# An antibody Fv against a PilZ domain protein from Leptolinea

The target was a PilZ domain-containing protein from Leptolinea, possibly just one domain of it: MSDRRTLHRRHLIYYLKVYDRSTDELLGHLVDITEEGLMIVSESCYTEGQTFKMKMLLPREIEEKEQIEFDARCMWCRKDVNPSLFGVGFKFEYVDVLSRQIIFELIHEFGFSD

The starting Fv was: VH: QVQLQQSGAELVRPGTSVKISCKASGYSFAINDTGWVKQRPGHGLEWIGDILNFNGETNYNEKFKGKATLTADTSSSTAYMQLSSLTSEDSAVYFCATELPRGYYWGQGTTLTVSS VL: DIQMTQSSSSFSVSLGDRTTITCKASEDIRSSLAWFQQKPGNAPRLLISGASILRTGVPSRFSGSGSGKDYTLSITSLQTEDVATYYCQQKLRFPYTFGGGTKLEIK

This is the structural model for those sequences.
Amino acid sequence: MSDRRTLHRRHLIYYLKVYDRSTDELLGHLVDITEEGLMIVSESCYTEGQTFKMKMLLPREIEEKEQIEFDARCMWCRKDVNPSLFGVGFKFEYVDVLSRQIIFELIHEFGFSD
Amino acid sequence: QVQLQQSGAELVRPGTSVKISCKASGYSFAINDTGWVKQRPGHGLEWIGDILNFNGETNYNEKFKGKATLTADTSSSTAYMQLSSLTSEDSAVYFCATELPRGYYWGQGTTLTVSS
Amino acid sequence: DIQMTQSSSSFSVSLGDRTTITCKASEDIRSSLAWFQQKPGNAPRLLISGASILRTGVPSRFSGSGSGKDYTLSITSLQTEDVATYYCQQKLRFPYTFGGGTKLEIK
Repeated sequence: MSDRRTLHRRHLIYYLKVYDRSTDELLGHLVDITEEGLMIVSESCYTEGQTFKMKMLLPREIEEKEQIEFDARCMWCRKDVNPSLFGVGFKFEYVDVLSRQIIFELIHEFGFSD
Repeated sequence: QVQLQQSGAELVRPGTSVKISCKASGYSFAINDTGWVKQRPGHGLEWIGDILNFNGETNYNEKFKGKATLTADTSSSTAYMQLSSLTSEDSAVYFCATELPRGYYWGQGTTLTVSS
Repeated sequence: DIQMTQSSSSFSVSLGDRTTITCKASEDIRSSLAWFQQKPGNAPRLLISGASILRTGVPSRFSGSGSGKDYTLSITSLQTEDVATYYCQQKLRFPYTFGGGTKLEIK
């Protein structure tokens, strides 16, 4: 292990679509996901504290699902370096067991270098 | 004022290729997808595929693999569809489209006529 | 692929009438269904998504219903501007297939 190794920044290679499943409106595109929450990029800003019933399209069928559903609360919304865009951070409020497994697979199967 | 402006009508010979453009304005092209749809008279609408404009990732309808090639140029905010080995069955109107948080937007359509 | 069937290719309807257009999927699509309106020479217009969610700017005389494999677009009090071809599309998984379309005509 050389001390000269630079840690790779992890990026999802897919900008997965994230929808509000109660309105079927596109919320934005996934840019990061963990077991605790997700970050999207959007042309809309969402209100801190607002909860959403979400669905997210998967890049391919995983555990016989084309999409997963979960509930999340907006924790922050701020302008991106591109001033027409916002980064929006969410914390999961409810994720069922199968969806948690699929999120784990997304993180480990589609992440960089790991 | 989201707008998708497609290139003009094409009249081409069988066996050739054509490249249809779809220039976006009024939204952040790079973070969004561009979808493509074929419409033949009497055959309705067919989804061809879509492309994530930022990184070029594509999803194709299997019927159009080898026929259609989707690309995007974020520096010009323009998506492209190339159709190859043209036959009379490729004569159709082709639409680009995009889904945004507050709406679903379509180009005006590009009519392709493949004629001997 | 998920096949989408609109059994009627055209209807003749009177102004002011209620009409319904049906769409059947070859498998359960979990209400991942959109309805589009298309007038000649124009691009399609999204009316309804999620089977029943009316899009902004679409008149309230349009409604959608259904679940599983069977879906319906309803138009109450038909207007002249509603004369068009209507397509359903499933958005559950690739390829996102369309129905064959149903054209509304005036009697």

Binder residues carry H: or L: for the heavy or light chain, and target residues have no prefix. Numbering is sequential along each chain, not by an antibody scheme.

The site lay mostly on strands and loops. The heavy chain covered Tyr15, Tyr19, Leu26, Val41 and Leu85, with polar links to residues including Lys17, His29 and Glu43. The light chain met Thr23, Asp24 and Glu66. All structures and binding effects here are a prediction model's presumably reasonable guesses, and none was measured. A script made each variant from the incumbent, the best design up to that point.

## The heavy-chain loops and neighbouring light-chain contacts

Replacing H:isoleucine 31 with threonine and H:asparagine 55 with aspartate was strongly disfavored by the calculation. H:Ile31 had rested against Val41 and Leu85 while its backbone hydrogen-bonded to His29, whereas H:Asn55 had no consistent partner. The variant could not be placed reliably. A smaller, polar threonine may have suited that hydrophobic patch poorly, though the added charge could also have mattered.

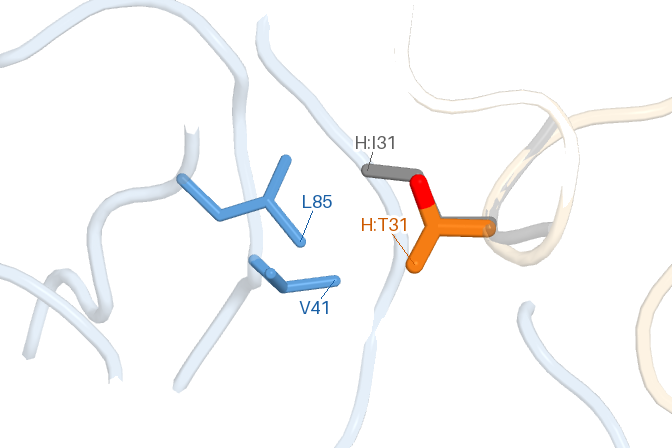
H:isoleucine 31 to threonine, overlaid on the incumbent's pose, with the old side chain gray, the new one orange and target residues Val41 and Leu85 blue. The close-ups each come from a single predicted structure, whose polar contacts are dashed; the text follows the consensus of the predictions, so the two can differ.

With H:serine 28 to arginine and H:isoleucine 31 to tryptophan, predicted affinity fell sharply. H:Ser28 had hydrogen-bonded to Glu43 and Ser84 and, like H:Ile31, lain against Leu85. No trustworthy binding mode emerged. Both new side chains were much larger, so crowding was a plausible cause.

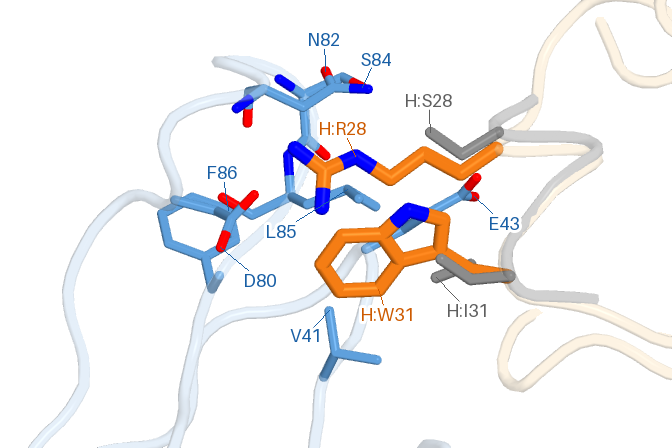
H:serine 28 to arginine and H:isoleucine 31 to tryptophan, overlaid on the incumbent's pose near Val41, Glu43, Ser84 and Leu85.

The pairing of H:phenylalanine 54 to tyrosine with L:leucine 92 to phenylalanine was predicted to be neutral, and the starting design stayed. H:Tyr54 did not keep the phenylalanine's steady contact with Tyr15, suggesting that this contact was dispensable. Either residue at L:92 only grazed Glu66.

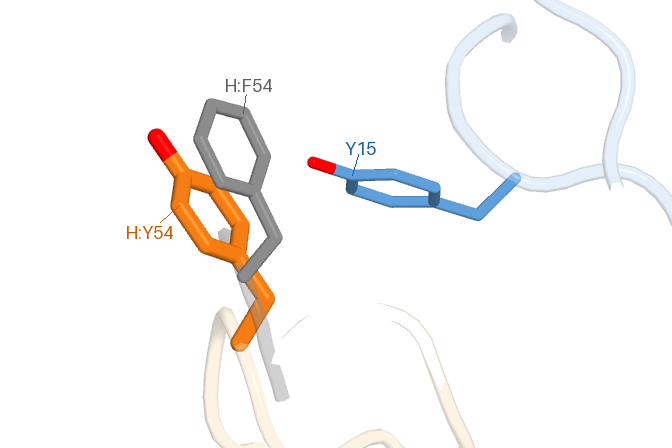
H:phenylalanine 54 to tyrosine, beside Tyr15.

After H:glutamate 99 to glutamine and L:glycine 50 to alanine, the modelled interface deteriorated severely. H:Glu99 had hydrogen-bonded to Tyr19 and touched Leu26, and the L:Gly50 backbone had bonded to Asp24. The variant's placement was too uncertain to read contacts from. Removing a charge near Lys17, or adding a methyl group where the backbone approached the target, might each have been responsible.

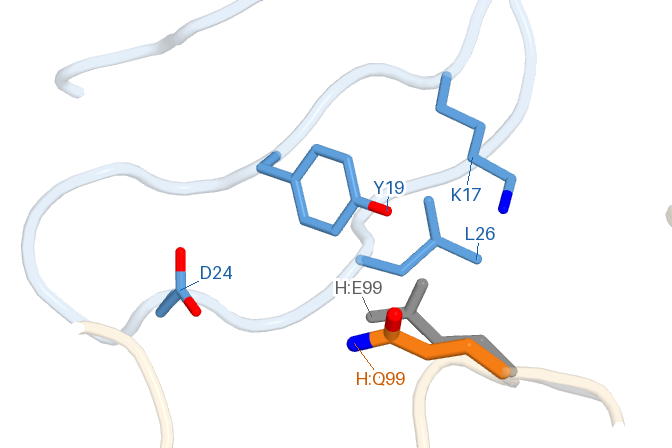
H:glutamate 99 to glutamine, overlaid on the incumbent's pose with Lys17, Tyr19, Asp24 and Leu26.

Predicted affinity hardly moved with H:phenylalanine 54 to methionine and L:arginine 93 to histidine, so neither was kept. Methionine took over the ring's packing against Tyr15. L:His93 still leaned on Glu66 but lacked the arginine's salt bridge, which may have been worth little.

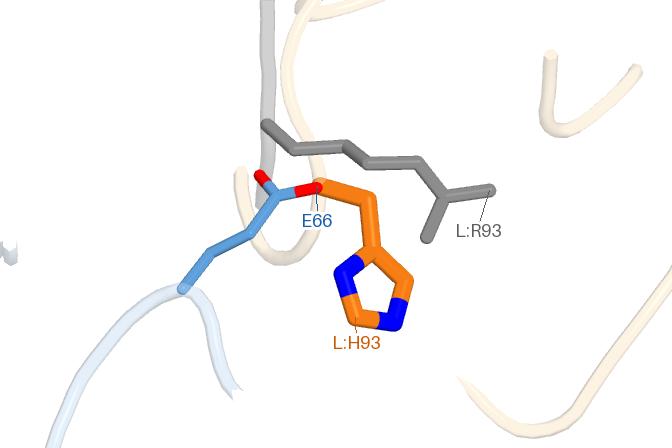
L:arginine 93 to histidine, beside Glu66.

## CDR-H3, CDR-H2 and CDR-L2

The next variant combined H:threonine 58 to alanine with H:proline 101 to threonine, and predicted affinity rose, making it the incumbent. H:Pro101 had only skimmed the target. H:Thr101 settled against Leu26 and Leu27 and hydrogen-bonded to Ser44, a mixed surface suited to a side chain bearing both a methyl and a hydroxyl. Elsewhere, H:Asp33 lost its packing against Lys17. Position H:58 had no steady contact before or after, so H:Thr101 was the likelier contributor, although it was not tested alone.

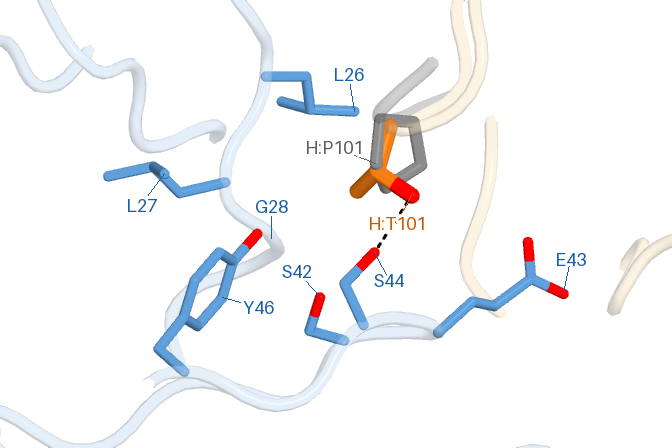
H:proline 101 to threonine, among Leu26, Leu27, Ser44 and Tyr46.

Changing H:glutamate 57 to isoleucine and L:isoleucine 53 to phenylalanine was favored by the calculation, and both replacements were carried forward. The glutamate had lacked a stable partner, whereas H:Ile57 made a hydrophobic contact with Leu12 on a helix. L:Phe53 lay against Thr23 and Glu25, where isoleucine had met Thr23 and Asp24. Packing also grew around His11, Lys17 and His29, apparently outweighing the loss of a salt bridge from H:Glu99 to Lys17 and a hydrogen bond from L:Ser49 to Asp24.

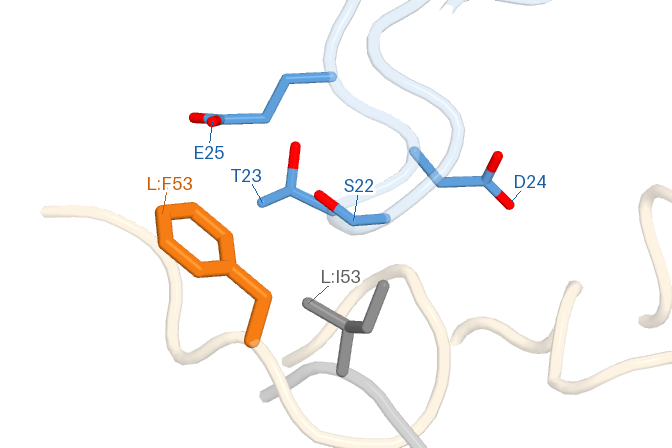
L:isoleucine 53 to phenylalanine, along Ser22, Thr23, Asp24 and Glu25.

## CDR-L3 and the stretch from Thr23 to Glu25

With H:tyrosine 27 to methionine and L:leucine 92 to isoleucine, predicted affinity was essentially unchanged, and the incumbent stood. Both positions remained peripheral, H:Met27 just brushing Glu43 and L:Ile92 just reaching Gln67. A new hydrogen bond from L:Ser32 to Lys55 may have offset one lost between H:Ser28 and Glu43.

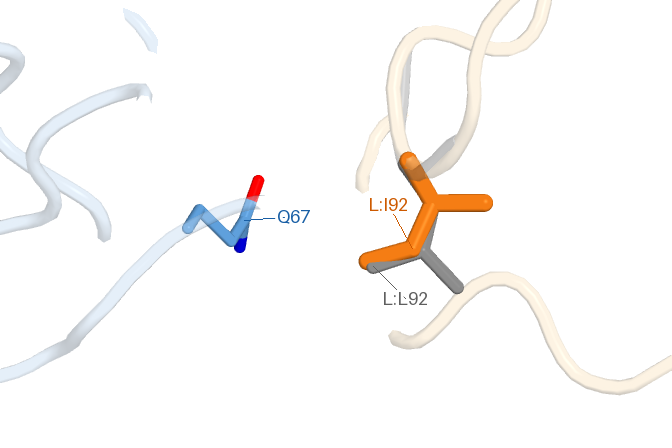
L:leucine 92 to isoleucine, beside Gln67.

The combination of L:serine 49 to tryptophan and L:tyrosine 96 to isoleucine was predicted to be deleterious. Framework residue L:Ser49 had hydrogen-bonded to the Thr23 backbone, and tryptophan traded that bond for packing across Thr23, Asp24 and Glu25. L:Ile96 lost the tyrosine's faint contact with Leu57. H:Ser28 also lost hydrogen bonds to Glu43 and Ser84, hinting that the whole Fv had shifted.

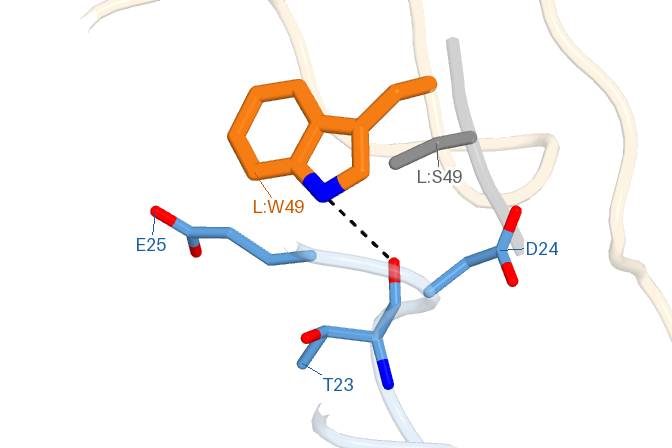
L:serine 49 to tryptophan, with Thr23, Asp24 and Glu25.

The calculation was indifferent to H:phenylalanine 54 to methionine together with L:phenylalanine 94 to proline, and neither was adopted. Methionine kept the contact with Tyr15 but not that with His11. L:Pro94 gave up a backbone hydrogen bond to Glu66 and scarcely reached it. Once again, an interaction with Glu66 seemed expendable.

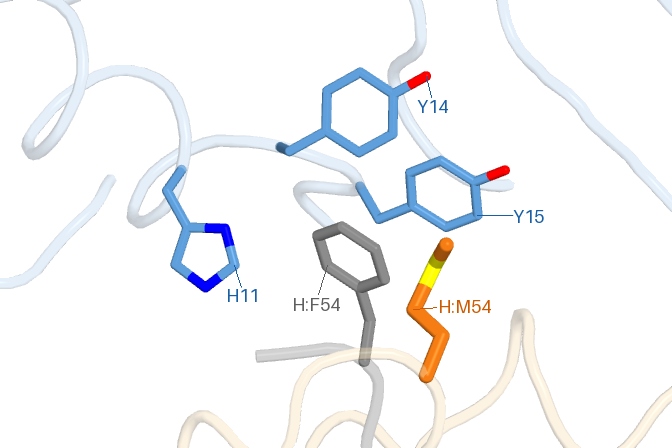
H:phenylalanine 54 to methionine, near His11, Tyr14 and Tyr15.

Taking L:serine 49 to leucine and L:phenylalanine 53 to tyrosine was predicted to be neutral, leaving the incumbent in place. Leucine exchanged the bond to the Thr23 backbone for packing against Asp24 and Glu25, while L:Tyr53 kept only Thr23. New links elsewhere, including a hydrogen bond from L:Ser32 to Asp24, may have balanced the losses.

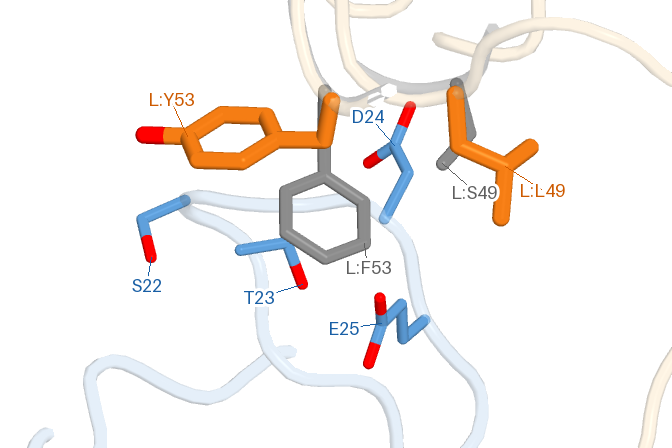
L:serine 49 to leucine and L:phenylalanine 53 to tyrosine, along Ser22 through Glu25.

## Around His29, Glu43 and Ser44

For H:asparagine 32 to arginine with H:phenylalanine 54 to tyrosine, predicted affinity decreased steeply. H:Arg32 preserved the asparagine's hydrogen bond to His29, added packing there and formed a salt bridge with Glu43. However, H:Ser28 lost its hydrogen bonds to Glu43 and Ser84, including the one from its backbone. H:Tyr54 kept Tyr15 but left His11. Since that tyrosine had been tolerated earlier, the likelier problem was arginine disrupting the network around Glu43.

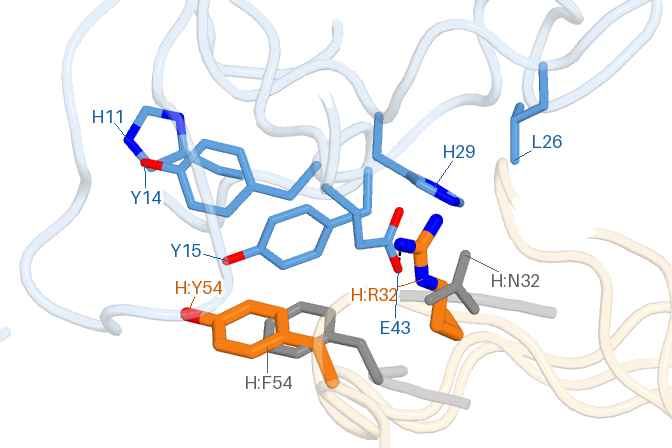
H:asparagine 32 to arginine and H:phenylalanine 54 to tyrosine, with His11, Tyr15, His29 and Glu43.

A variant carrying H:serine 28 to proline and H:threonine 101 to proline was heavily disfavored by the calculation. Proline has neither a hydroxyl nor a backbone NH, and H:Pro28 sat against Glu43 and Leu85 without any of the serine's hydrogen bonds. H:Pro101 retained Leu26 but lost Leu27 and the bond to Ser44. Packing alone seemed a poor substitute along this polar loop.

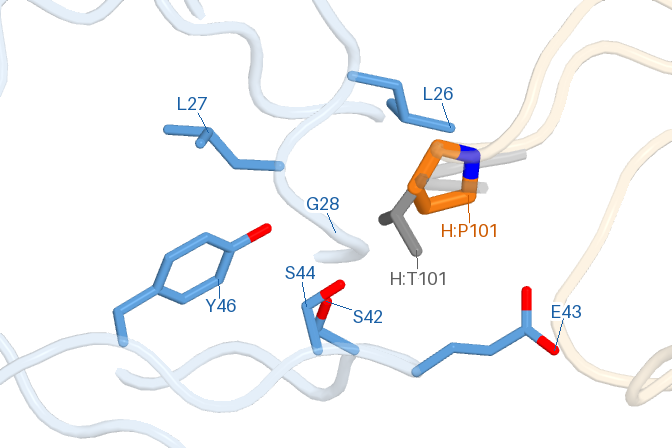
H:threonine 101 to proline, among Leu26, Leu27, Glu43 and Ser44.

## Asp24 through Leu27, and Lys55

The modelled interface deteriorated with L:serine 32 to aspartate and L:serine 49 to isoleucine. L:Ser32 had lightly touched both Asp24 and Lys55. Aspartate gained a salt bridge to the lysine but brought its negative charge close to Asp24, probably at a cost. L:Ile49 rested on Glu25 instead of bonding to Thr23, L:Phe53 lost Glu25, and H:Ser28 lost hydrogen bonds, so the cause could not be assigned to one replacement.

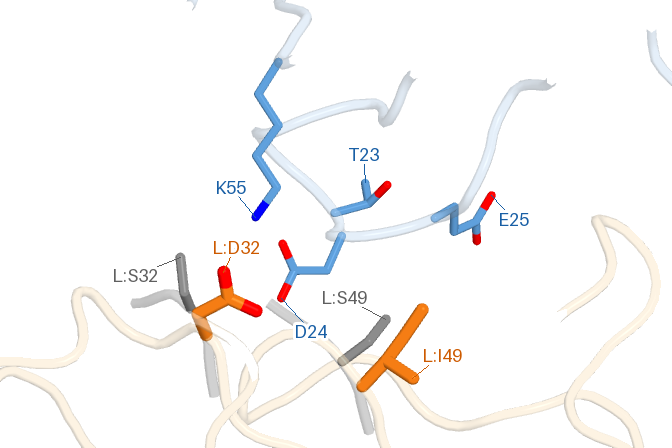
L:serine 32 to aspartate and L:serine 49 to isoleucine, with Thr23, Asp24, Glu25 and Lys55.

Changing H:isoleucine 31 to leucine and H:threonine 101 to tryptophan was predicted to be highly deleterious. In the incumbent, H:Ile31 nestled among Tyr15, His29 and Leu85, and H:Thr101 engaged Leu26, Leu27 and Ser44. The model found no dependable arrangement for the variant. Tryptophan may have been too large for the threonine's place, and leucine's different branching may also have fitted poorly.

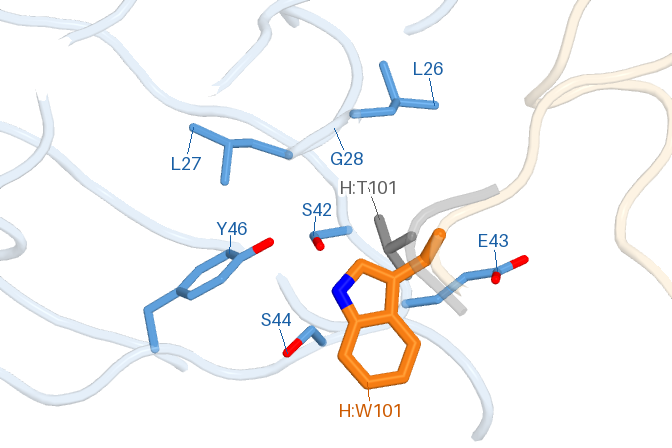
H:threonine 101 to tryptophan, near Leu26, Leu27, Ser44 and Tyr46.

With L:phenylalanine 53 to lysine and L:leucine 92 to glycine, predicted affinity increased, and this variant became the incumbent. L:Lys53 preserved the packing against Thr23 and Glu25. Its positive charge plausibly suited this acidic stretch, although it showed no salt bridge. L:Gly92 dropped the leucine's marginal contacts with Glu66 and Gln67. Meanwhile L:Ser32 gained hydrogen bonds to both Asp24 and Lys55, perhaps because the light chain could settle differently, and H:Phe54 lost contact with His11.

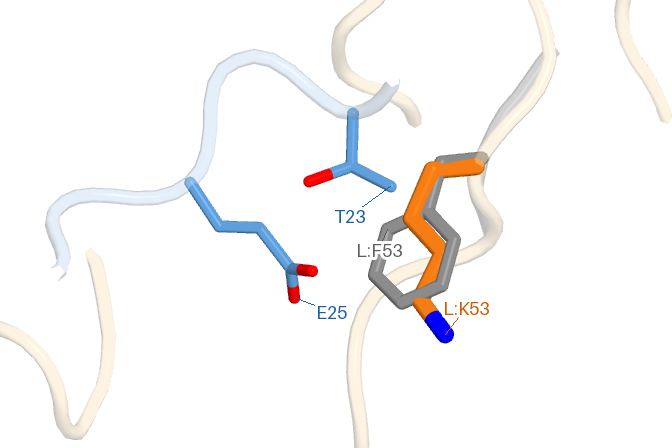
L:phenylalanine 53 to lysine, beside Thr23 and Glu25.

Combining H:asparagine 55 to arginine with L:serine 32 to aspartate made predicted affinity fall a long way. H:Asn55 had hydrogen-bonded to the His11 backbone, while arginine lay against His11 and bonded to it differently. L:Asp32 traded the serine's hydrogen bonds for a salt bridge to Lys55 and a close approach to Asp24. A hydroxyl can both donate and accept hydrogen bonds, so it probably served these oppositely charged neighbours better than a carboxylate, though the arginine may have shared the blame.

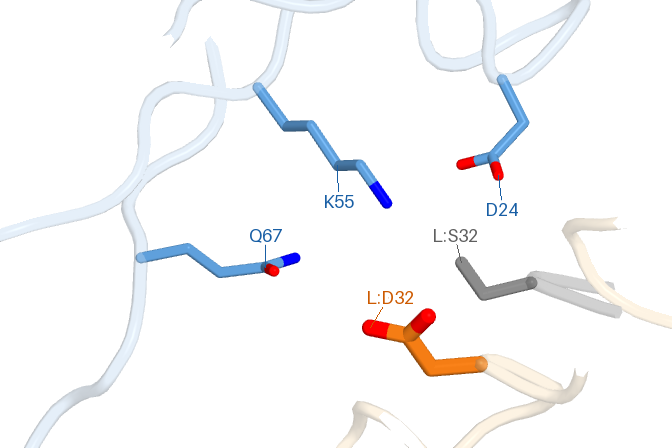
L:serine 32 to aspartate, with Asp24, Lys55 and Gln67.

## The interface as a whole

The best design overall was: VH: QVQLQQSGAELVRPGTSVKISCKASGYSFAINDTGWVKQRPGHGLEWIGDILNFNGIANYNEKFKGKATLTADTSSSTAYMQLSSLTSEDSAVYFCATELTRGYYWGQGTTLTVSS VL: DIQMTQSSSSFSVSLGDRTTITCKASEDIRSSLAWFQQKPGNAPRLLISGASKLRTGVPSRFSGSGSGKDYTLSITSLQTEDVATYYCQQKGRFPYTFGGGTKLEIK

It differed from the start by H:Ile57, H:Ala58, H:Thr101, L:Lys53 and L:Gly92. The calculation favored it by a wide margin over the starting Fv, and its interface was modelled with confidence.

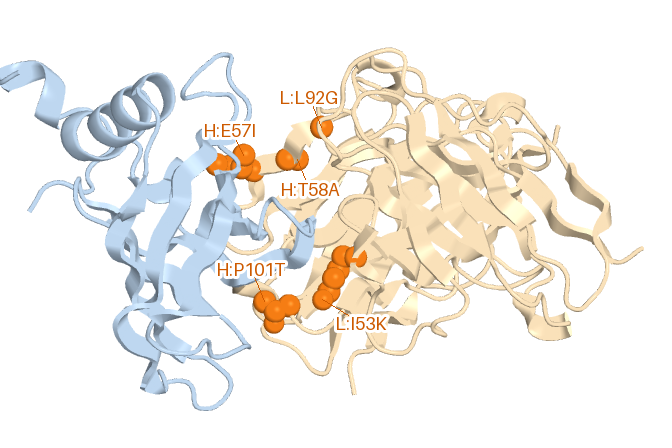
The whole final complex, with the target pale blue, the binder pale orange and side chains that differ from the start as orange spheres.

On the heavy chain, the predictions favored keeping a small hydrogen-bonding serine at H:28 beside Glu43, isoleucine at H:31 against Tyr15, His29 and Leu85, and asparagine at H:32. Acidic H:Asp33 and H:Glu99 remained paired with Lys17 and Tyr19. The preferred additions were a compact, partly polar threonine at H:101 for Leu26, Leu27 and Ser44, and a hydrophobic residue at H:57 for Leu12.

On the light chain, they favored a neutral hydroxyl at L:32 between Asp24 and Lys55, small residues at L:49 and L:50 along the Thr23 backbone, and positive L:Lys53 and L:Arg55 near Glu25. Leucine was also tolerated at L:49, and H:54 and L:92 through L:94 were comparatively forgiving.

The predictions argued against bulky replacements at H:28, H:31, H:32 and H:101, proline beside Glu43 and Ser44, and a negative charge next to Asp24. Even conservative changes at H:31, H:99 and L:50 appeared only in strongly disfavored variants, and a new salt bridge was no guarantee of a predicted gain. Because every variant carried two replacements, these preferences for individual positions remain inferences.